# A nanobody interface with acyl-CoA binding protein 3

The starting design was a 126-residue nanobody (VHH), modelled with all three of its complementarity-determining loops (CDRs) against a largely helical face of acyl-CoA binding protein 3, isoform A, from Cyclorrhapha. All structures and binding effects described here were predicted by computation, and none was measured.

Target sequence: MVSFEEATELANKFTKKPTDAEFLEFYGLFKQATVGDVNIEKPGALALKDKAKYEAWSSNKGLSKEAAKEAYVKVYEKYAPKYA

Starting design: AVQLQASGGGFVQPGGSLRLSCAASGFTSSFSAGGWFRQAPGKEREFVSAIDFDFDRTYYADSVKGRFTISRDNSKNTVYLQMNSLRAEDTATYYCARSSGFGFFGIGRPEEYDVWGQGTQVTVSS

Co-folded model of the target and the binder:
Amino acid sequence: MVSFEEATELANKFTKKPTDAEFLEFYGLFKQATVGDVNIEKPGALALKDKAKYEAWSSNKGLSKEAAKEAYVKVYEKYAPKYA
Amino acid sequence: AVQLQASGGGFVQPGGSLRLSCAASGFTSSFSAGGWFRQAPGKEREFVSAIDFDFDRTYYADSVKGRFTISRDNSKNTVYLQMNSLRAEDTATYYCARSSGFGFFGIGRPEEYDVWGQGTQVTVSS
Repeated sequence: MVSFEEATELANKFTKKPTDAEFLEFYGLFKQATVGDVNIEKPGALALKDKAKYEAWSSNKGLSKEAAKEAYVKVYEKYAPKYA
Repeated sequence: AVQLQASGGGFVQPGGSLRLSCAASGFTSSFSAGGWFRQAPGKEREFVSAIDFDFDRTYYADSVKGRFTISRDNSKNTVYLQMNSLRAEDTATYYCARSSGFGFFGIGRPEEYDVWGQGTQVTVSS
């Protein structure tokens, strides 16, 4: 079992590029784990990539940092066979 | 249109220091990464350092680890490269780049960057 810190390092070394949706699973949980609940304003409608990042983060609102770290590791384990 | 302005190059003796700056303007959406590459005469462009804005992680080529530090100032939309303990082999034109995509994969690959600055010359000579 890898730690949260190890999982973040290993995900950065994937040999194939994840899809946008898969990236956003990692991103949303990473922000919840390191910052906590979303603390920025919702981006404007025309900033599509910023809005997608905001929604991925805000969808994890209410998870403790510890729970988000555990969930991030599970997302890493889910995708590692495909991309590591 | 997005433009990157690289500055801070110059002449320095071995063991010296320089700080490069890369300011971005004209953008309509946020960037996911900022990077520095370099190219010496007769050589291919090579990766130096990058910072991932989404995961707040920094990356360095083996040849510069421990000597160079990448950072950013969000209020100025500027990425910096602090270069310490400079050596003759660090002589090159340094190019900054930004990525606007999603992706922590390929941060050391130039094809993952969609905006490039003009470059700033760094010359390390005694």

Residues are numbered sequentially along each chain, without an antibody scheme. The binder's Phe55 in CDR2 and Phe102 and Phe104 in CDR3 gathered around target Phe23, while binder Phe105 lay along the target loop from Phe14 to Lys17. Salt bridges joined binder Asp54, Arg57 and Glu112 to target Lys53, Glu9 and Lys17, respectively. Hydrogen bonds tied binder Ser30, Tyr59 and the Ser100 backbone to target Asp50, Asn12 and Lys49.

## The aromatic patch and its neighbouring loop

With arginine in place of Ser29 and tryptophan in place of Phe55, the nanobody was predicted to bind less avidly than the starting design. Ser29, in CDR1, had only grazed target Asp50, whereas Phe55 had nestled among target Phe23, Phe26, Tyr27 and Phe30. The larger ring may have fitted poorly, but the mutant could not be placed reliably and neither edit was tested alone.

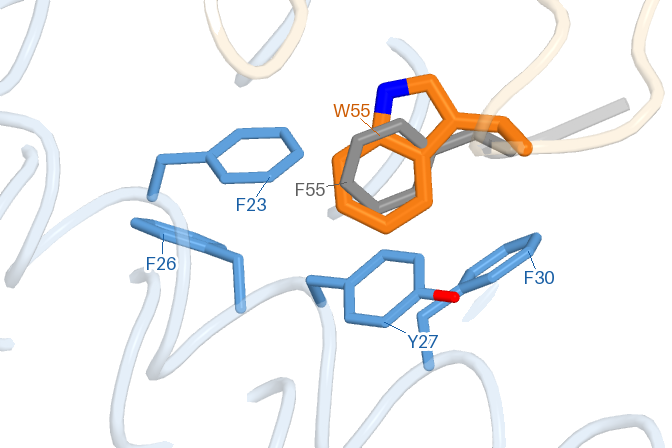
Tryptophan in place of Phe55 near target Phe23, Phe26, Tyr27 and Phe30, with the old side chain gray, the new one orange and target residues blue. Only one of the repeated predictions is pictured each time, with dashes for its possible hydrogen bonds; a bond that most other predictions lack is treated as absent in the text.

Once tyrosine was introduced in place of Phe105, the modelled interaction strengthened, and this mutant became the working design. Phenylalanine had touched target Phe14 through Lys17, while tyrosine rested against Lys16 and Lys17 only. Its hydroxyl may have suited these polar surroundings.

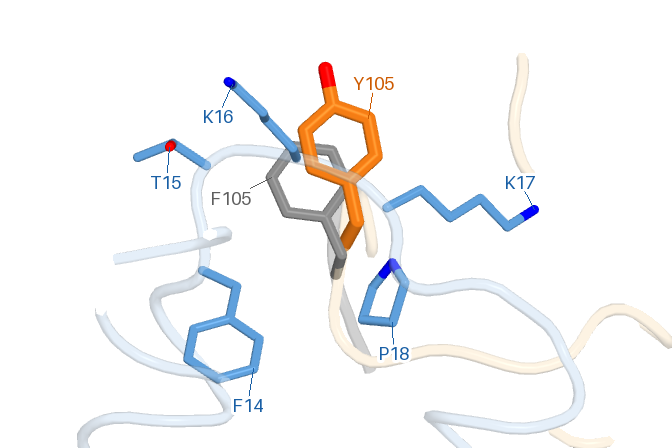
Tyrosine in place of Phe105, beside target Phe14 to Pro18.

With valine in place of Phe102, predicted binding was greatly reduced. The ring had spanned target Asp20, Phe23, Leu24, Lys49 and Lys53. No dependable arrangement emerged for the mutant, but valine was probably too short to cover that surface.

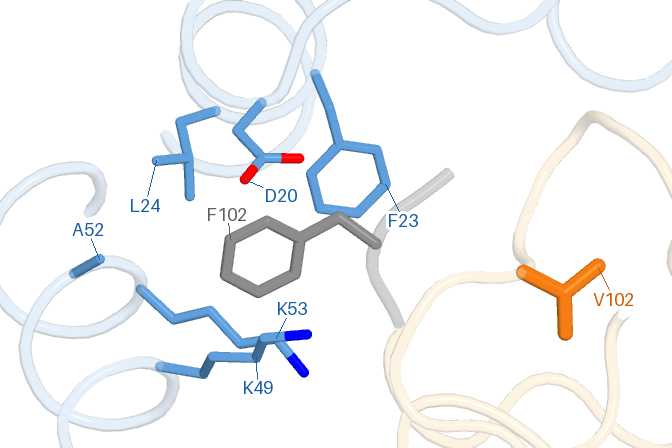
Valine in place of Phe102, laid onto the earlier pose near target Asp20, Phe23, Leu24, Lys49 and Lys53.

In simulations, the mutant with glutamate in place of Tyr105 was predicted to bind far less favorably than the working design. Tyrosine had leaned on target Lys16 and Lys17, so an acid might have seemed complementary. The mutant's placement was uncertain, although the cost of stripping water from a carboxylate may have outweighed any attraction.

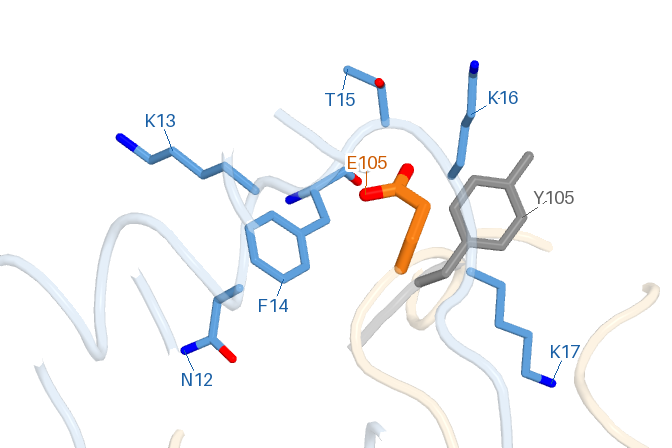
Glutamate in place of Tyr105, beside target Asn12 to Lys17.

In the mutant with isoleucine in place of Gly103 and glutamine in place of Gly106, the computed hold on the target was stronger, and both edits were kept. Position 103 still only brushed target Phe23, and Gln106 now lightly met target Lys17. Binder Phe104 exchanged target Asn12 for Pro18, and binder Ser100 lost its hydrogen bond. Replacing flexible glycines may have steadied CDR3, though the two contributions could not be separated.

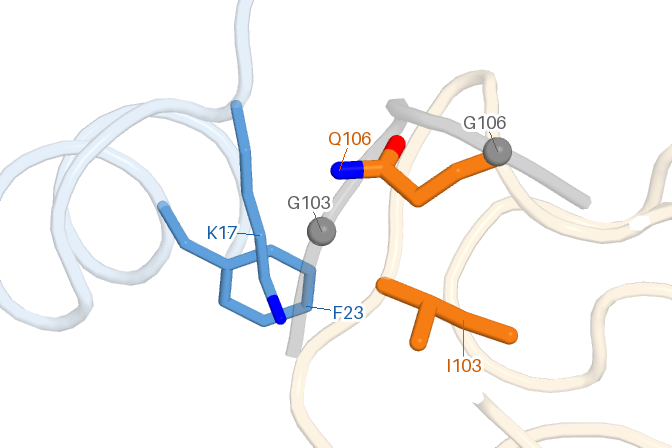
Isoleucine in place of Gly103 and glutamine in place of Gly106, near target Lys17 and Phe23.

## The edge around target Asn12

With tyrosine in place of Arg57, the binder was expected to bind less avidly. This CDR2 side chain moved from target Glu9 to Asn12, and binder Tyr105 lost a contact it had by then made with target Thr15. Removing a positive charge near Glu9 was a plausible cause.

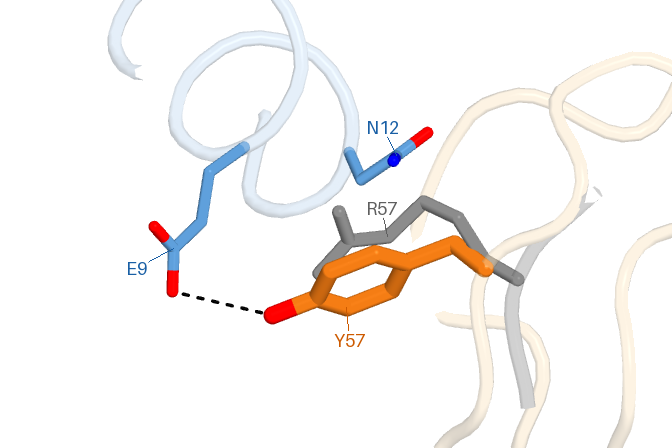
Tyrosine in place of Arg57, near target Glu9 and Asn12.

Once asparagine stood in place of Tyr105, the predicted interaction strengthened, and the edit was carried forward. In the working design, tyrosine had lain along target Phe14 to Lys17. Asparagine instead touched target Asn12 and hydrogen-bonded to the Phe14 backbone. Binder Arg57 regained its salt bridge to target Glu9, and the binder's Phe102 backbone bonded to target Lys17. Taken together, the edits at position 105 suggested a preference for an uncharged hydrogen-bond donor.

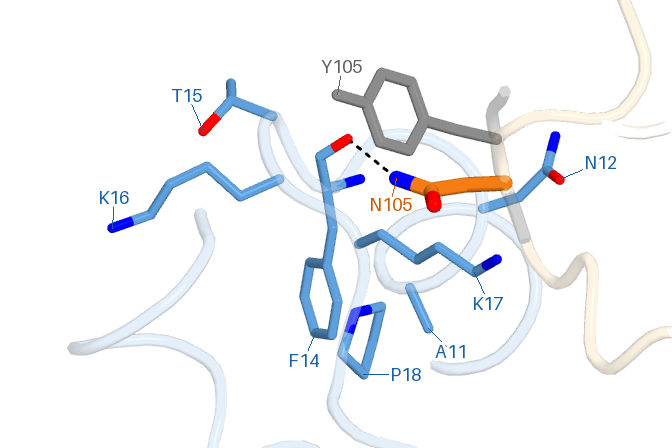
Asparagine in place of Tyr105, near target Ala11, Asn12 and Phe14 to Pro18.

## CDR1 and CDR2 around target Lys53

With valine in place of Asp54, computed binding was sharply reduced. Aspartate had paired with target Lys53 and touched Phe23 and Tyr27, but valine met target Thr34 in a shifted complex. Binder Phe55 left target Phe23 and reached Glu5 and Thr8, while binder Ser30 let go of target Asp50. The salt bridge appeared to help set the nanobody's position.

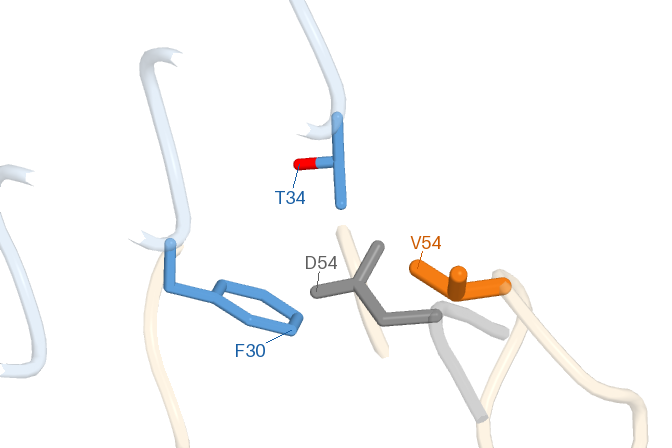
Valine in place of Asp54, with the old binder laid onto the new pose near target Phe30 and Thr34.

In simulations, the mutant with asparagine in place of Asp52 and arginine in place of Gly108 was predicted to bind more favorably, and it became the working design. Neither position, in CDR2 and CDR3 respectively, touched the target steadily before or after, so their own contacts did not explain the gain. Elsewhere, binder Ser32 and the Gly101 backbone formed hydrogen bonds to target Lys53, and binder Asp56 met target Phe30. The losses included the salt bridge from binder Arg57 and the backbone bond from binder Phe102.

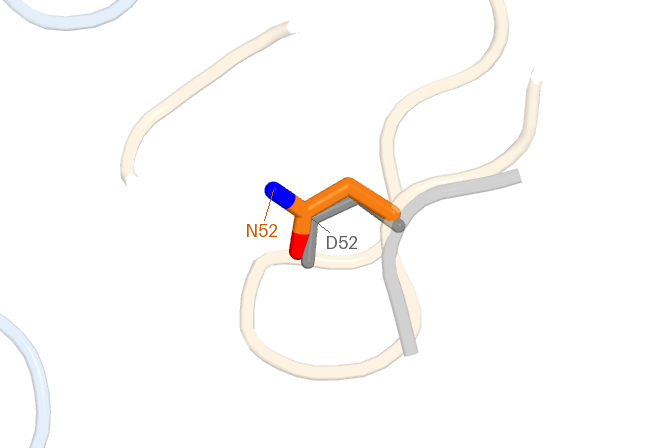
Asparagine in place of Asp52, with no target residue close enough to be drawn.

In the mutant with tyrosine in place of Ser29 and glutamine in place of Ser32, the predicted hold was much weaker. Position 29 still skimmed target Ala47 and Asp50. Gln32 kept the hydrogen bond to target Lys53 and also pressed against it, while binder Asp54 lost its packing there and binder Asp56 left target Phe30. Crowding around the lysine was possible, but either edit could have been responsible.

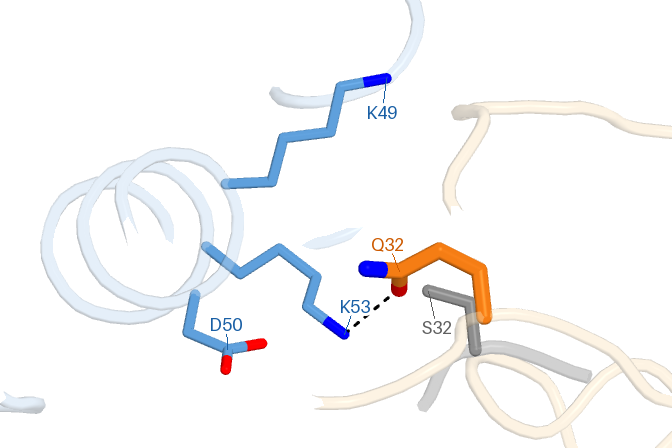
Glutamine in place of Ser32, near target Lys49, Asp50 and Lys53.

## CDR3 over target Phe23

With leucine in place of Phe102, the binder was predicted to bind less avidly. Leucine retained target Asp20, Phe23 and Leu24 but no longer reached Lys49 or Lys53, and binder Ser32 lost its bond to the latter. Hydrophobicity alone seemed insufficient, perhaps because a broad ring better supports the lysines' hydrocarbon stems.

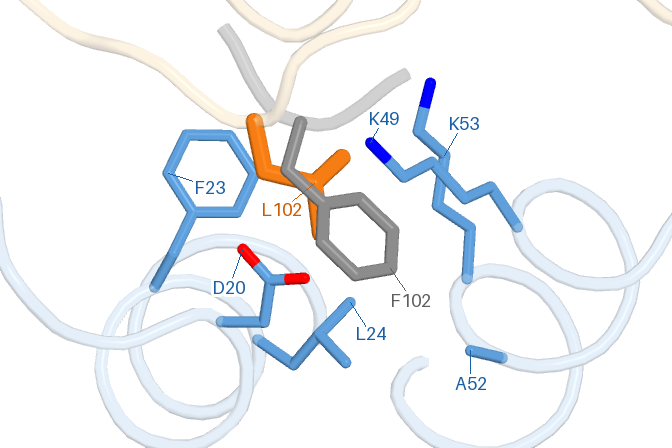
Leucine in place of Phe102, near target Asp20, Phe23, Leu24, Lys49 and Lys53.

Once threonine in place of Arg57 was combined with leucine in place of Phe102, the modelled interaction weakened relative to the working design. Threonine touched target Asn12, as arginine by then did, and leucine again missed both target lysines. The leucine could have accounted for the decline, leaving threonine's effect unclear.

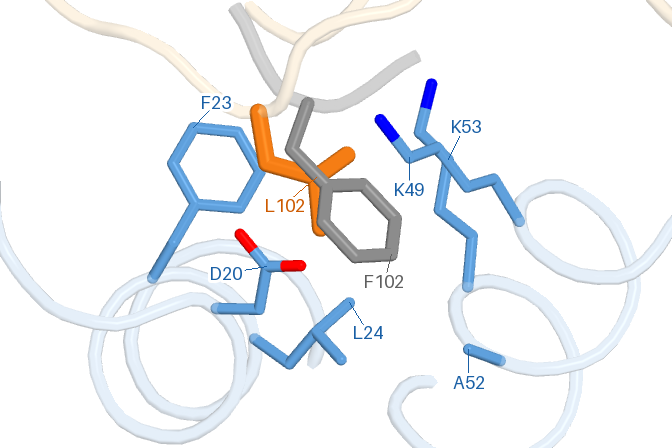
Leucine in place of Phe102 in the double mutant, near target Asp20, Phe23, Leu24, Lys49 and Lys53.

With isoleucine in place of Phe102, predicted binding was reduced. Isoleucine kept target Asp20 and Phe23 and added a backbone hydrogen bond to target Lys17, but gave up Leu24 and both Lys49 and Lys53. The new bond apparently did not make up for the ring's reach.

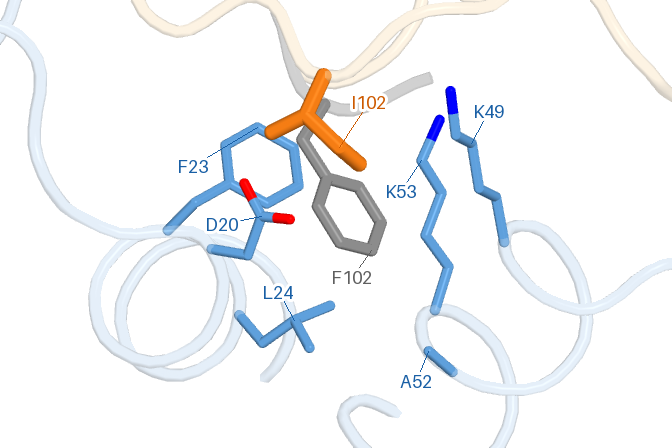
Isoleucine in place of Phe102, near target Asp20, Phe23, Leu24, Lys49 and Lys53.

In simulations, the mutant with lysine in place of Ser29 and glutamate in place of Phe102 was computed to bind far less favorably. Lys29 lost serine's faint contacts with target Ala47 and Asp50. Glu102 still touched target Asp20, Phe23 and Lys53, but lost Leu24 and Lys49 and brought its negative charge close to that of Asp20. Repulsion probably compounded the lost packing, although the edits were not tested separately.

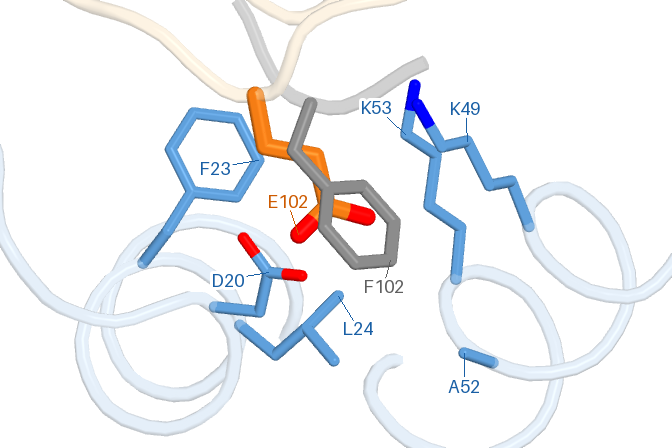
Glutamate in place of Phe102, near target Asp20, Phe23, Leu24, Lys49 and Lys53.

In the mutant with tyrosine in place of Phe104, the computed hold was weaker. The ring stayed against target Ala11, Phe14, Pro18 and Phe23 but traded Phe26 for Asn12, and binder Ser32 and Gly101 lost their bonds to target Lys53. This largely nonpolar pocket may have accommodated a hydroxyl poorly.

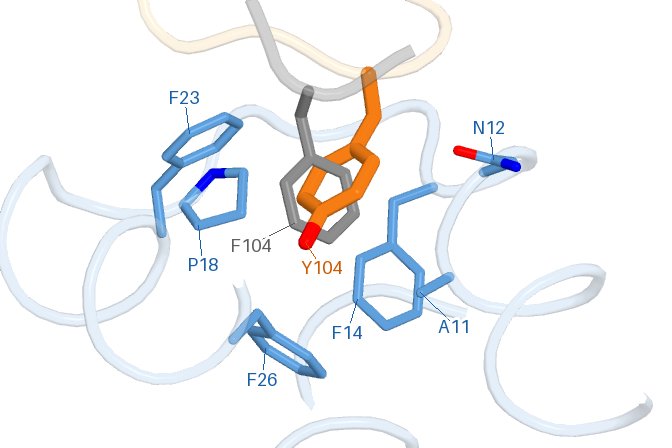
Tyrosine in place of Phe104, among target Ala11, Asn12, Phe14, Pro18, Phe23 and Phe26.

## The basic rim at target Lys49 and Lys53

With aspartate in place of Ser32, the binder was expected to bind less avidly. Serine's hydrogen bond to target Lys53 gave way to salt bridges with both Lys49 and Lys53. However, binder Ser30 lost its backbone bond to target Asp50, and binder Asp54 and Asp56 lost packing against target Lys53 and Phe30. The added charge pairs may not have repaid this disturbance.

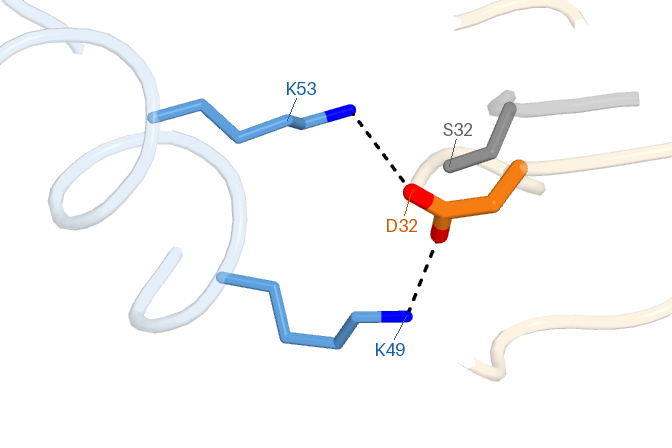
Aspartate in place of Ser32, near target Lys49 and Lys53.

Once phenylalanine was introduced in place of Asp54, the predicted interaction weakened greatly. The ring touched target Phe23 as well as Tyr27 and Lys53, but the salt bridge disappeared, the nanobody shifted, and its Ser30 and Ser32 lost their hydrogen bonds. As with valine, a nonpolar group seemed unable to replace the charged anchor.

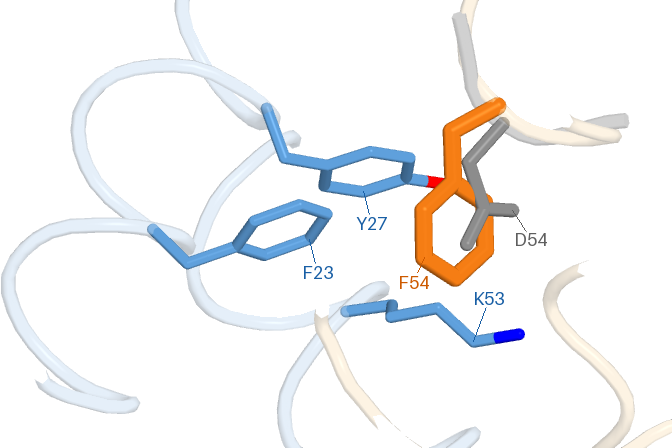
Phenylalanine in place of Asp54, near target Phe23, Tyr27 and Lys53.

## The interface as a whole

The best design carried asparagine in place of both Asp52 and Phe105, isoleucine in place of Gly103, glutamine in place of Gly106 and arginine in place of Gly108. It was predicted to bind far more favorably than the starting design, and its interface was modelled with confidence.

Final design: AVQLQASGGGFVQPGGSLRLSCAASGFTSSFSAGGWFRQAPGKEREFVSAINFDFDRTYYADSVKGRFTISRDNSKNTVYLQMNSLRAEDTATYYCARSSGFIFNQIRRPEEYDVWGQGTQVTVSS

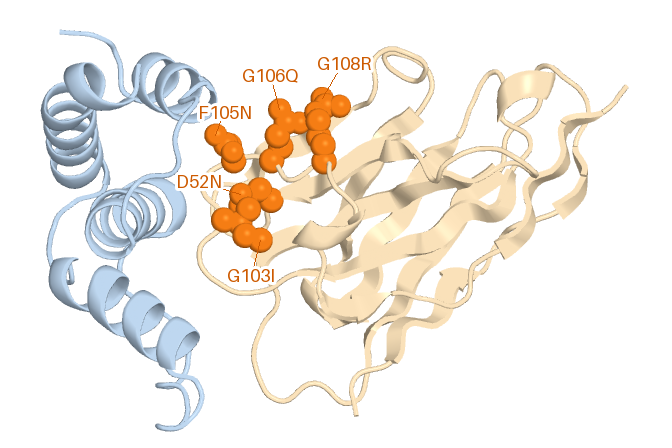
The final complex, with the target pale blue, the binder pale orange and side chains that differ from the start as orange spheres.

The predictions favored a binder that surrounded target Phe23 with phenylalanines at positions 102 and 104 and, on less direct evidence, 55. They also favored Asp54 paired with target Lys53, supported by small polar residues, Ser30 and Ser32, bonding to target Asp50 and Lys53. At the other edge, binder position 105 did best with a neutral amide that bonded to the target backbone, and arginine was preferred to tyrosine at 57. The binder pairs Ile103 with Gln106 and Asn52 with Arg108 helped despite little or no direct contact.

The same predictions argued against nonpolar residues at binder position 54, aliphatic ones at 102, a hydroxyl at 104, and acids at 32, 105 and probably 102, even with target lysines close by.